The site on this EthD family reductase poses a problem of mixed chemistry. A helix presents a phenylalanine among small alanines and a glycine, nearby leucines sit alongside a histidine, and an adjoining loop carries polar and charged side chains. A binder has to cover the nonpolar surface while accommodating the polar groups around it.

The target sequence is: MAKTLLVAFSSATSEAQIPEFTAWYEGTHIPEVRAAIPSISNVTRYQESDPRSGEKINRFVTIYEIDEADVATAAGQLFSGAAGFTQTDSMDRENVPSVLHWVGNTGYVL

The starting binder is a 119-residue nanobody: EVQLVESGGGVVQPGGSLRLSCAASGFTFSDNIMSWVRQAPGKGPEWVSSIYSDGNFIMYADSVKGRFTISRDNSKNTLYLQMNSLRPEDTALYYCAKDPFSLGDLGRSSQGTLVTVSS

Predicted starting complex, target first:
């Protein structure tokens, strides 16, 4: 069980740019995040859907499972590495910007 | 449109102090993690410090711990960096950033403020 999750919400700049955004995110961004936080054990990505229509929405969730219980350590690693991250114009920074949530394990186990 | 305007840089002697400011507009400042990043001449960008939206969670690069203090005033949409015990190796162009994933894209939304520490 991961000790910490980094849950990252992000959107492409436009629906037309989703393919470029996805290629950059999966081919470049995730590898750079994994290099920054060596304790990442698994990464999964999801796209939001409208439950009323079944349509996919331009909003994505990337979940990084991290085998580090100290959130401050993991966040410091990310920010130190982020200074060198490859950038893209295909990620929305203005209308629906990225949001990061750092989620610690509560200790609950079935 | 996102705008970040840094100020407060200057020339100081080693051991001196400076206080940097970053005036932010075009986004909800209080919802964002804010960071300081610096770039020395001929070097890549270096993360300095970050502060979470409520101000209660703060991180520093090892090179500045104990000397620099990050703070924010959400009512004024302003980010600060108090720099004490300055050293020649702190000489750099200092930028603020609202997106931790774009810390490596210095100058995209701002020009930065120059800090020079020399005898």
């Amino acid at each position: 069980m991961a000790k910490t999750l980094l849950v990252a919400f992000s959107s492409a700049t436009s629906e037309a740019q989703i393919p470029e955004f996805t290629a950059w995110y999966e081919g470049t961004h995730i590898p750079e995040v994994r290099a920054a936080i060596p304790s990442i054990s698994n990464v999964t990505r999801y796209q939001e859907s409208d439950p009323r229509s079944g349509e996919k929405i331009n909003r994505f969730v990337t979940i990084y499972e991290i085998d580090e219980a100290d959130v401050a350590t993991a966040a410091g690693q990310l920010f130190s590495g982020a200074a060198g991250f490859t950038q893209t114009d295909s990620m929305d920074r203005e209308n629906v910007p990225s949001v990061l949530h750092w989620v610690g394990n509560t200790g609950y186990v079935l | 449109e996102v705008q970040l305007v840094e100020s407060g840089g200057g020339v100081v002697q080693p051991g001196g102090s400076l206080r940097l400011s970053c005036a932010a507009s075009g986004f909800t400042f209080s919802d964002n993690i804010m960071s300081w990043v610096r770039q020395a001449p001929g070097k890549g960008p270096e993360w300095v410090s970050s502060i979470y939206s409520d101000g209660n969670f703060i991180m520093y690069a090892d090179s500045v711990k104990g000397r620099f203090t990050i703070s924010r005033d959400n009512s004024k949409n302003t980010l600060y960096l108090q720099m004490n015990s300055l050293r020649p190796e702190d000489t750099a162009l200092y930028y603020c950033a609202k997106d931790p994933f774009s810390l490596g894209d210095l100058g995209r939304s701002s020009q930065g403020t120059l800090v020079t520490v020399s005898s």

None of these binders has been made or assayed, so every structure and outcome is computed. Numbering runs sequentially along each chain and follows no antibody scheme.

In the starting model, binder residues I33, W47, S50, Y52, M59, P100 and L103 gather around target F79. The binder's CDR3 loop also reaches target H29, L78, F85 and L100 through F101, and binder R108 forms a salt bridge with target D89. Each variant is built on the current lead, initially this design, and compared with it.

I33D gets a predicted verdict of loss. Binder I33 rests against the ring of target F79, and with aspartate there, no reliable bound arrangement emerges. The likely cost is putting a carboxylate, which prefers water, where a hydrocarbon side chain covered an aromatic surface.

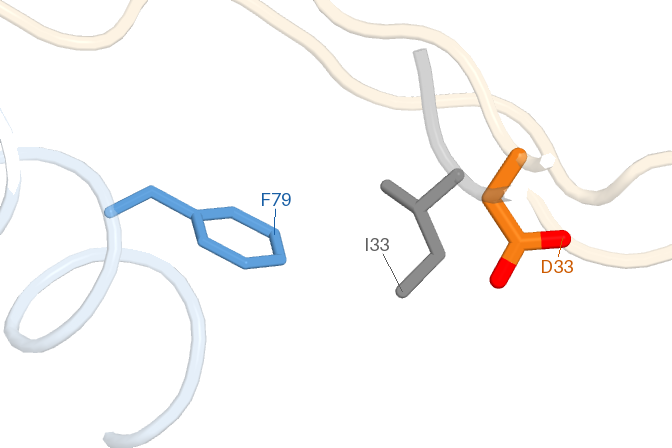
I33D beside target F79, with the old side chain in gray, the new one in orange and target residues in blue. These views use one predicted model apiece and draw its polar contacts as dashes; the description keeps to bonds found in a majority of the models.

With P100I, the expected outcome for binding is essentially no change. Isoleucine keeps proline's contacts with target F79 and L100 and adds L78 and A82. Next door, however, binder F101 trades target L78, F85 and L100 for M91, S98 and a backbone hydrogen bond to R93. The gains and losses may simply cancel, and the mutation is not kept.

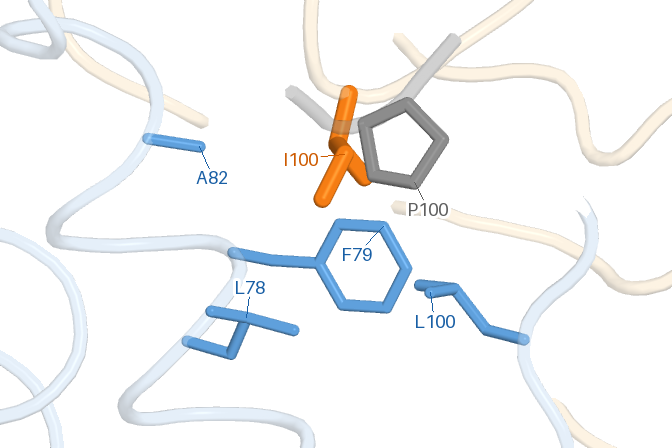
P100I with target L78, F79, A82 and L100.

What F57I produces is weaker predicted binding. Binder F57, in the CDR2 region, lies against target A72, and the isoleucine variant cannot be placed on the target with confidence. A flat ring may reach that small helical side chain better than a shorter, branched one, though there are no new contacts to check this against.

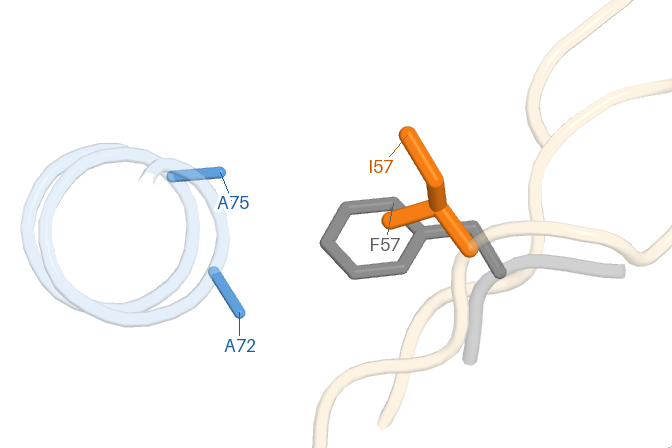
F57I with target A72 and A75.

With G104P present, the binder's hold is expected to loosen. Binder G104, in CDR3, makes a backbone-to-backbone hydrogen bond with target A82. Proline touches target A83, F85 and Q87 but loses that bond. It has no amide hydrogen to donate and it restricts the backbone, and either could outweigh the added packing.

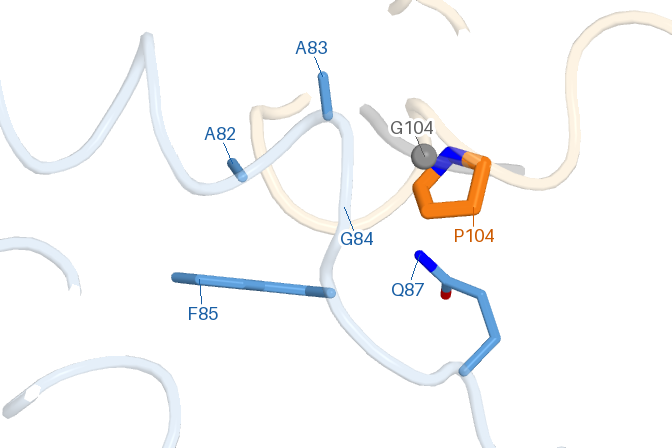
G104P with target A82, A83, F85 and Q87.

The binder bearing L103F is predicted to engage the target about as tightly as the current lead does. Leucine contacts target F79 and A82, while phenylalanine keeps both and adds A83. This CDR3 position seems to accept a larger hydrophobe without rewarding it, so the starting design remains the lead.

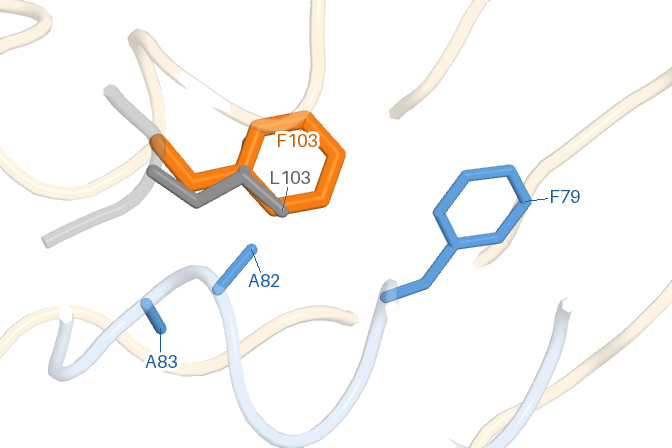
L103F with target F79, A82 and A83.

For M59W, the computed verdict is a gain. Methionine, just past the binder's CDR2, touches target A75 and F79. Tryptophan spreads along the helix over A72, A75, G76 and F79 and hydrogen bonds to the backbone of A72, although binder Y52 stops packing against target W102. The small alanines and glycine plausibly leave a flat shelf for the indole, with a carbonyl accessible to its NH. This variant becomes the current lead.

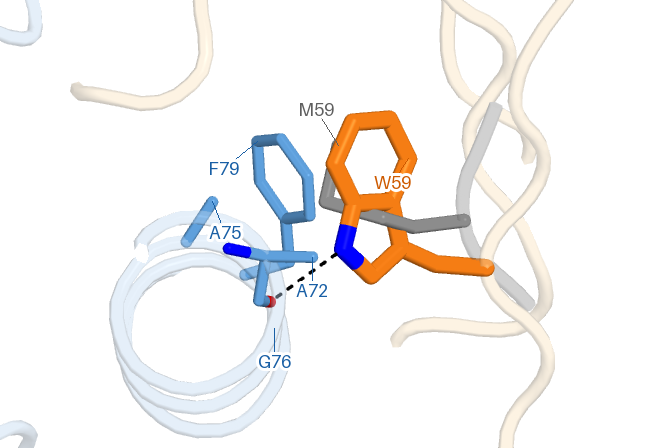
M59W with target A72, A75, G76 and F79.

P100Y is made on this lead, and the predicted outcome is little change. Tyrosine gives up proline's contact with target F79, keeps L100, reaches L78, A82 and F85, and both touches and hydrogen bonds to H29. Binder F101 meanwhile loses target L78, F85 and its backbone bond to Q87 while picking up M91 and S98, and binder L103 gains target F79. The tyrosine appears largely to take over ground its neighbor already held, and it is not carried forward here.

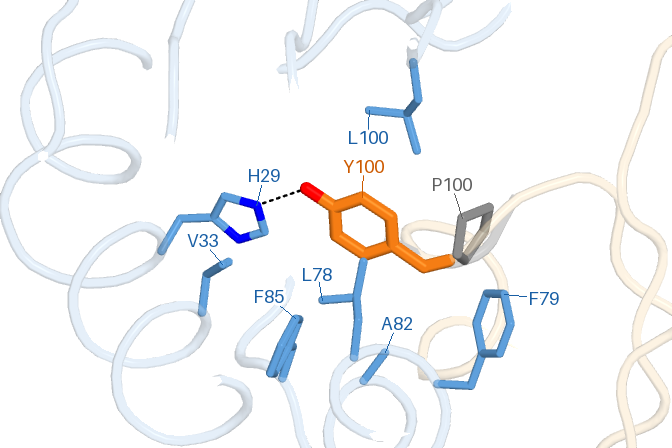
P100Y with target H29, L78, F79, A82, F85 and L100.

D54N+F101W produces weaker modelled binding. Binder position 54 has no persistent target contact with either side chain. At 101, tryptophan retains phenylalanine's contacts with target H29, V33, L78, F85, L100 and Q87, and adds M91. The contacts do not explain the decline, and neither mutation can be blamed separately.

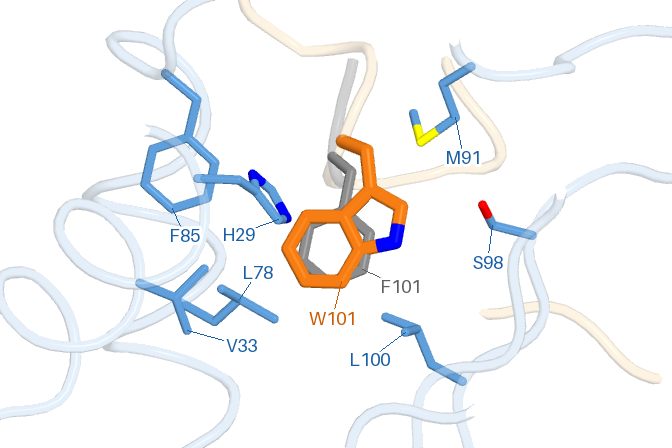
F101W with target H29, V33, L78, F85, M91 and L100.

Once G104R is in place, the predicted hold loosens sharply. In the current lead, binder G104 only grazes target A82, A83 and Q87. Arginine settles against Q87, but binder D105 loses its own contact there, and the salt bridge from binder R108 to target D89 disappears. A long side chain probably cannot fit without disturbing the rest of the loop.

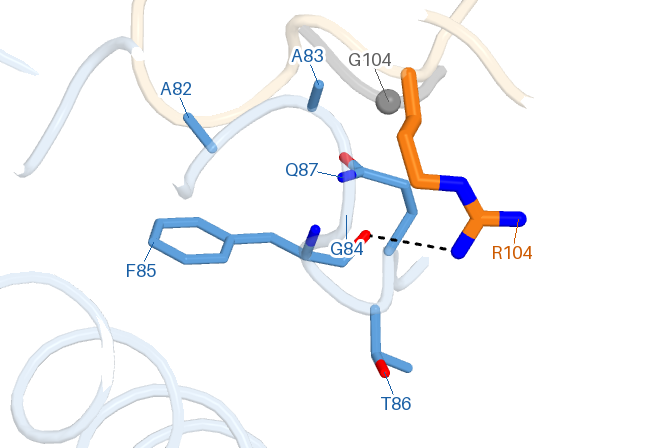
G104R with the target stretch from A82 to Q87.

The I33L variant is expected to bind about as tightly as the current lead. Leucine meets target F79 just as isoleucine does. Elsewhere, binder F101 exchanges target F85 for A8, and binder L103 loses target A83. Set beside the aspartate result, this suggests that nonpolar character matters more here than the position of the branch. The lead keeps I33.

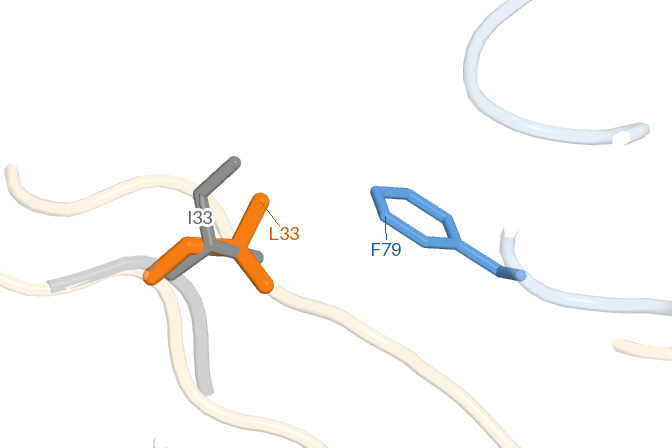
I33L with target F79.

The prediction for S50T+G104N is a large loss. Threonine at binder position 50 still touches target F79, and asparagine at 104 contacts target Q87, but the binder shifts on the target. Binder I33 leaves target F79, binder F57 leaves target A72, and the salt bridge to target D89 breaks. The earlier results make position 104 a reasonable suspect, although S50T could contribute too.

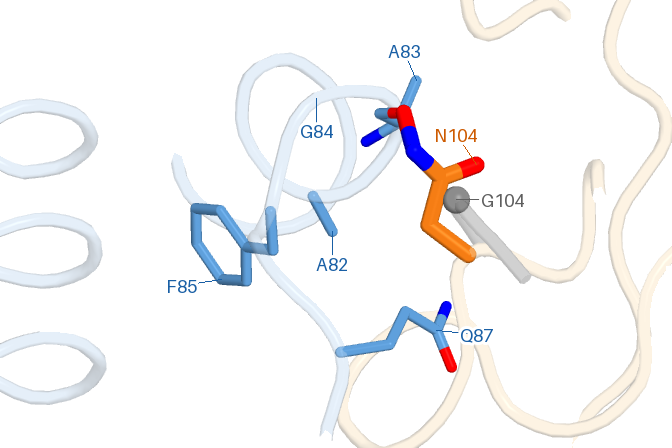
G104N with target A82, A83, F85 and Q87.

When the change is G104L, the outcome is a steep decline in predicted binding. Leucine merely brushes target A83, and binder F101 loses its backbone hydrogen bond to target Q87. Binder R108 also moves away from the like charge of target R93, which evidently does not compensate. Since rigid, charged and nonpolar replacements all fare badly, the loop probably needs glycine's small size or backbone freedom.

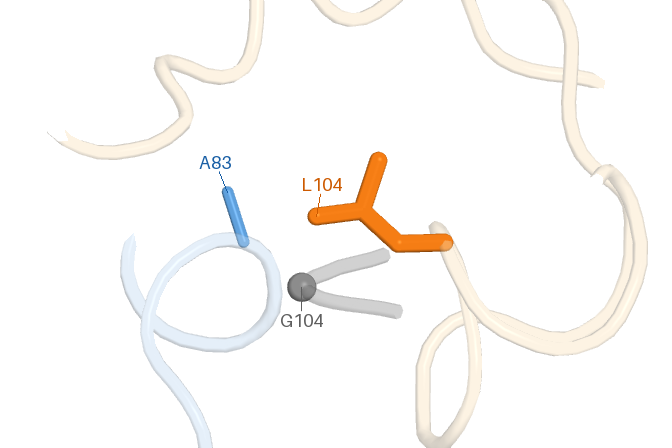
G104L near target A83, with the old binder superimposed on the new pose.

What L103M+D105M produces is tighter predicted binding. Binder M103 keeps leucine's contacts with target A82 and A83 and adds F79. Binder M105 keeps aspartate's contact with target Q87 and adds R93, while binder F101 loses its backbone bond to Q87. Flexible methionines may mold well to the helix and to the aliphatic stems of glutamine and arginine. The credit cannot be divided between them, and both join W59 in the current lead.

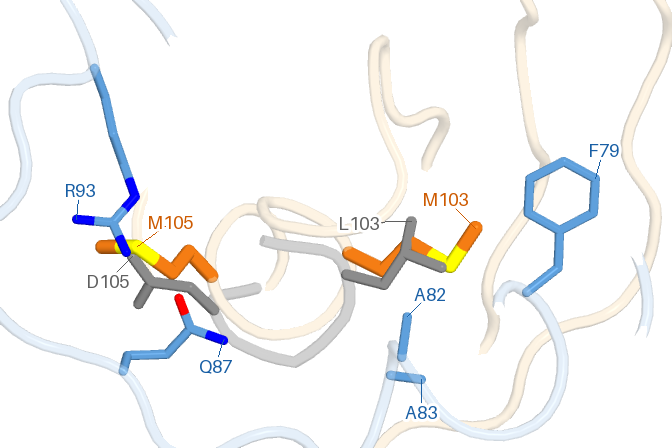
L103M+D105M with target F79, A82, A83, Q87 and R93.

With I33K present, the hold is expected to loosen greatly. Isoleucine's contact with target F79 gives way to a model with no dependable placement of the binder. Both signs of charge have now fared poorly where leucine is tolerated, which fits a position that needs to stay nonpolar.

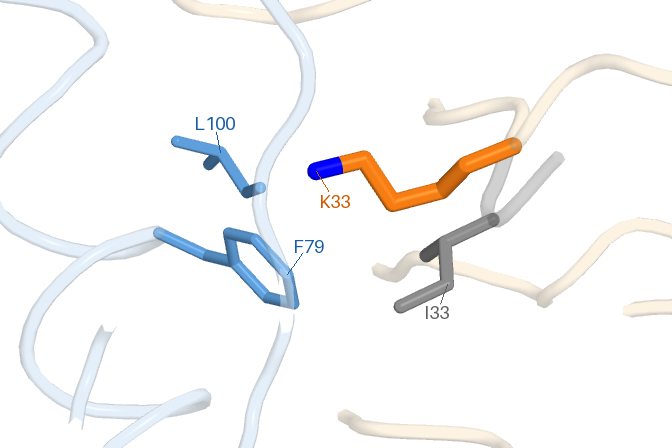
I33K with target F79 and L100.

The binder bearing W59M+F101W is modelled to engage the target far less tightly than the current lead does. Methionine at 59 retains only target F79, giving up A72, A75, G76 and the hydrogen bond. Tryptophan at 101 adds target V33, M91 and a backbone bond to R93, and binder Y52 gains target F79. The lost helix coverage is a plausible cause, but this pair does not isolate it.

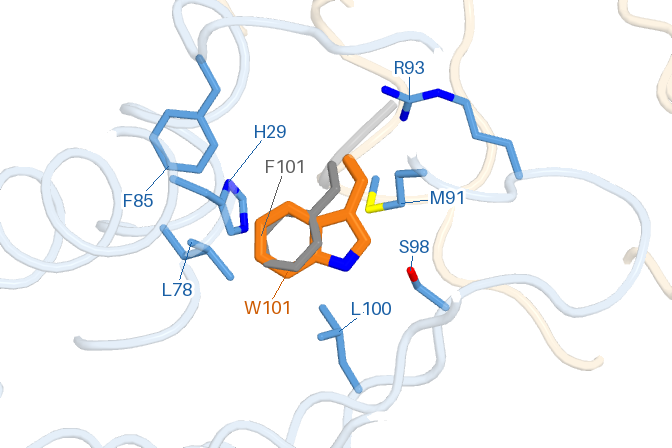
F101W with target H29, L78, F85, M91, R93 and L100.

P100Y, now on the lead carrying M103 and M105, gets a predicted verdict of gain. Proline touches target L78, F79 and L100. Tyrosine leaves F79, lies against H29, V33, L78, A82, F85 and L100, and hydrogen bonds to H29. A ring tipped with a hydroxyl seems well suited to a nonpolar pocket containing a histidine.

Binder F101 again yields ground, losing target L78, F85 and L100. This time, though, binder V2 gains contacts with target E94 and P97, including a backbone-to-backbone hydrogen bond to E94. The same mutation was neutral before the methionines arrived, so they may let the binder settle in a way that brings its N-terminus onto the target. This variant becomes the current lead.

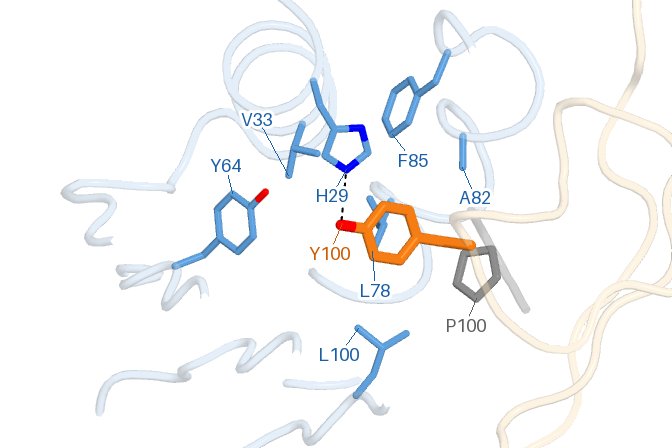
P100Y with target H29, V33, Y64, L78, A82, F85 and L100.

The change Y100E+G104L brings a large decline in expected binding. Glutamate touches only target F79 and L100 and lacks tyrosine's bond to H29, while leucine presses on target A82 and F85. The binder moves, and its V2 loses target E94 and P97. A charge in that pocket is probably costly, but G104L was already very damaging alone, so the glutamate's share is unknown.

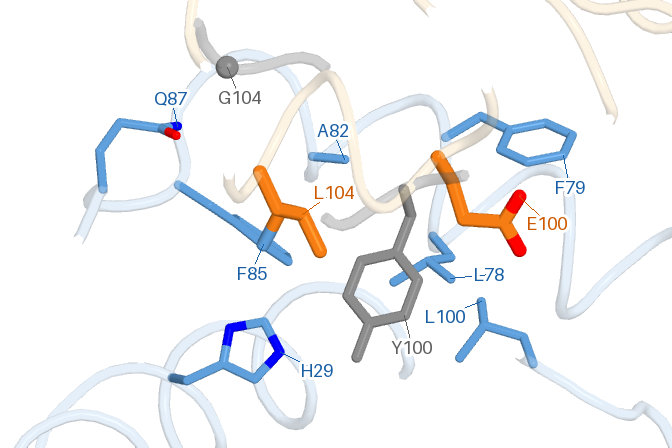
Y100E+G104L with target H29, L78, F79, A82, F85, Q87 and L100.

W59M by itself produces much weaker predicted binding. Methionine keeps target A75 and F79 but loses G76, A72 and the hydrogen bond. Binder V2 also loses its bond to target E94 and its contact with P97. New contacts from binder P45 to target A83 and from binder Y100 to target F79 do not make up for this, nor does separating binder E1 from the like charge of target E94. This single reversion supports a major role for the tryptophan.

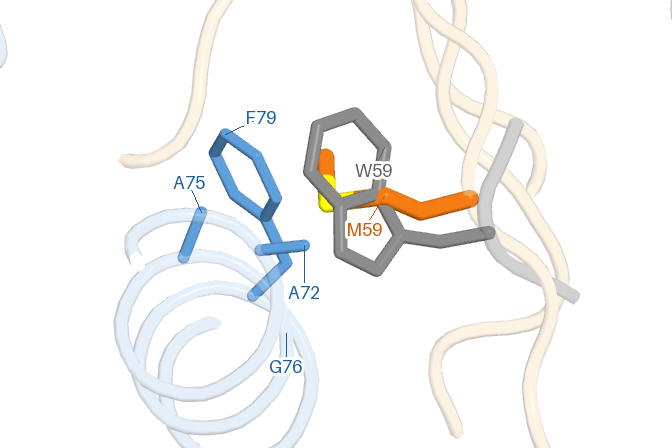
W59M with target A72, A75, G76 and F79.

The best design overall is M59W+P100Y+L103M+D105M, which has a confidently modelled interface and is predicted to bind far better than the starting nanobody.

Its sequence is: EVQLVESGGGVVQPGGSLRLSCAASGFTFSDNIMSWVRQAPGKGPEWVSSIYSDGNFIWYADSVKGRFTISRDNSKNTLYLQMNSLRPEDTALYYCAKDYFSMGMLGRSSQGTLVTVSS

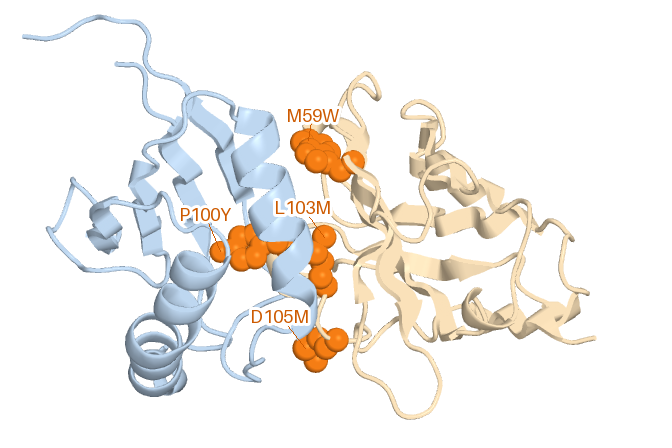
The whole final complex, with the target in pale blue, the binder in pale orange and side chains that differ from the start as orange spheres.

For this target, the predictions favor a mostly nonpolar collar around target F79, formed by binder I33, W47, S50, W59 and M103. Binder position 33 wants an aliphatic side chain, with isoleucine and leucine about equal. Along the small residues of the target helix, the models prefer aromatics: phenylalanine at binder 57 and especially tryptophan at 59, which combines broad coverage with a hydrogen bond to the target backbone.

In CDR3, they favor methionines at 103 and 105 as a pair and, with those present, tyrosine at 100 reaching target H29. Binder F101 then lies against target Y25, H29, M91 and S98, while binder V2 and R108 meet the polar loop at target E94 and D89 respectively.

The predictions argue against a charge at binder 33, isoleucine at 57, a return to methionine at 59, and every replacement tried for G104. F101W appears only in pairs that fare worse, so it has no support either. Added contacts are not enough on this surface, so check what a larger side chain displaces before expecting it to help.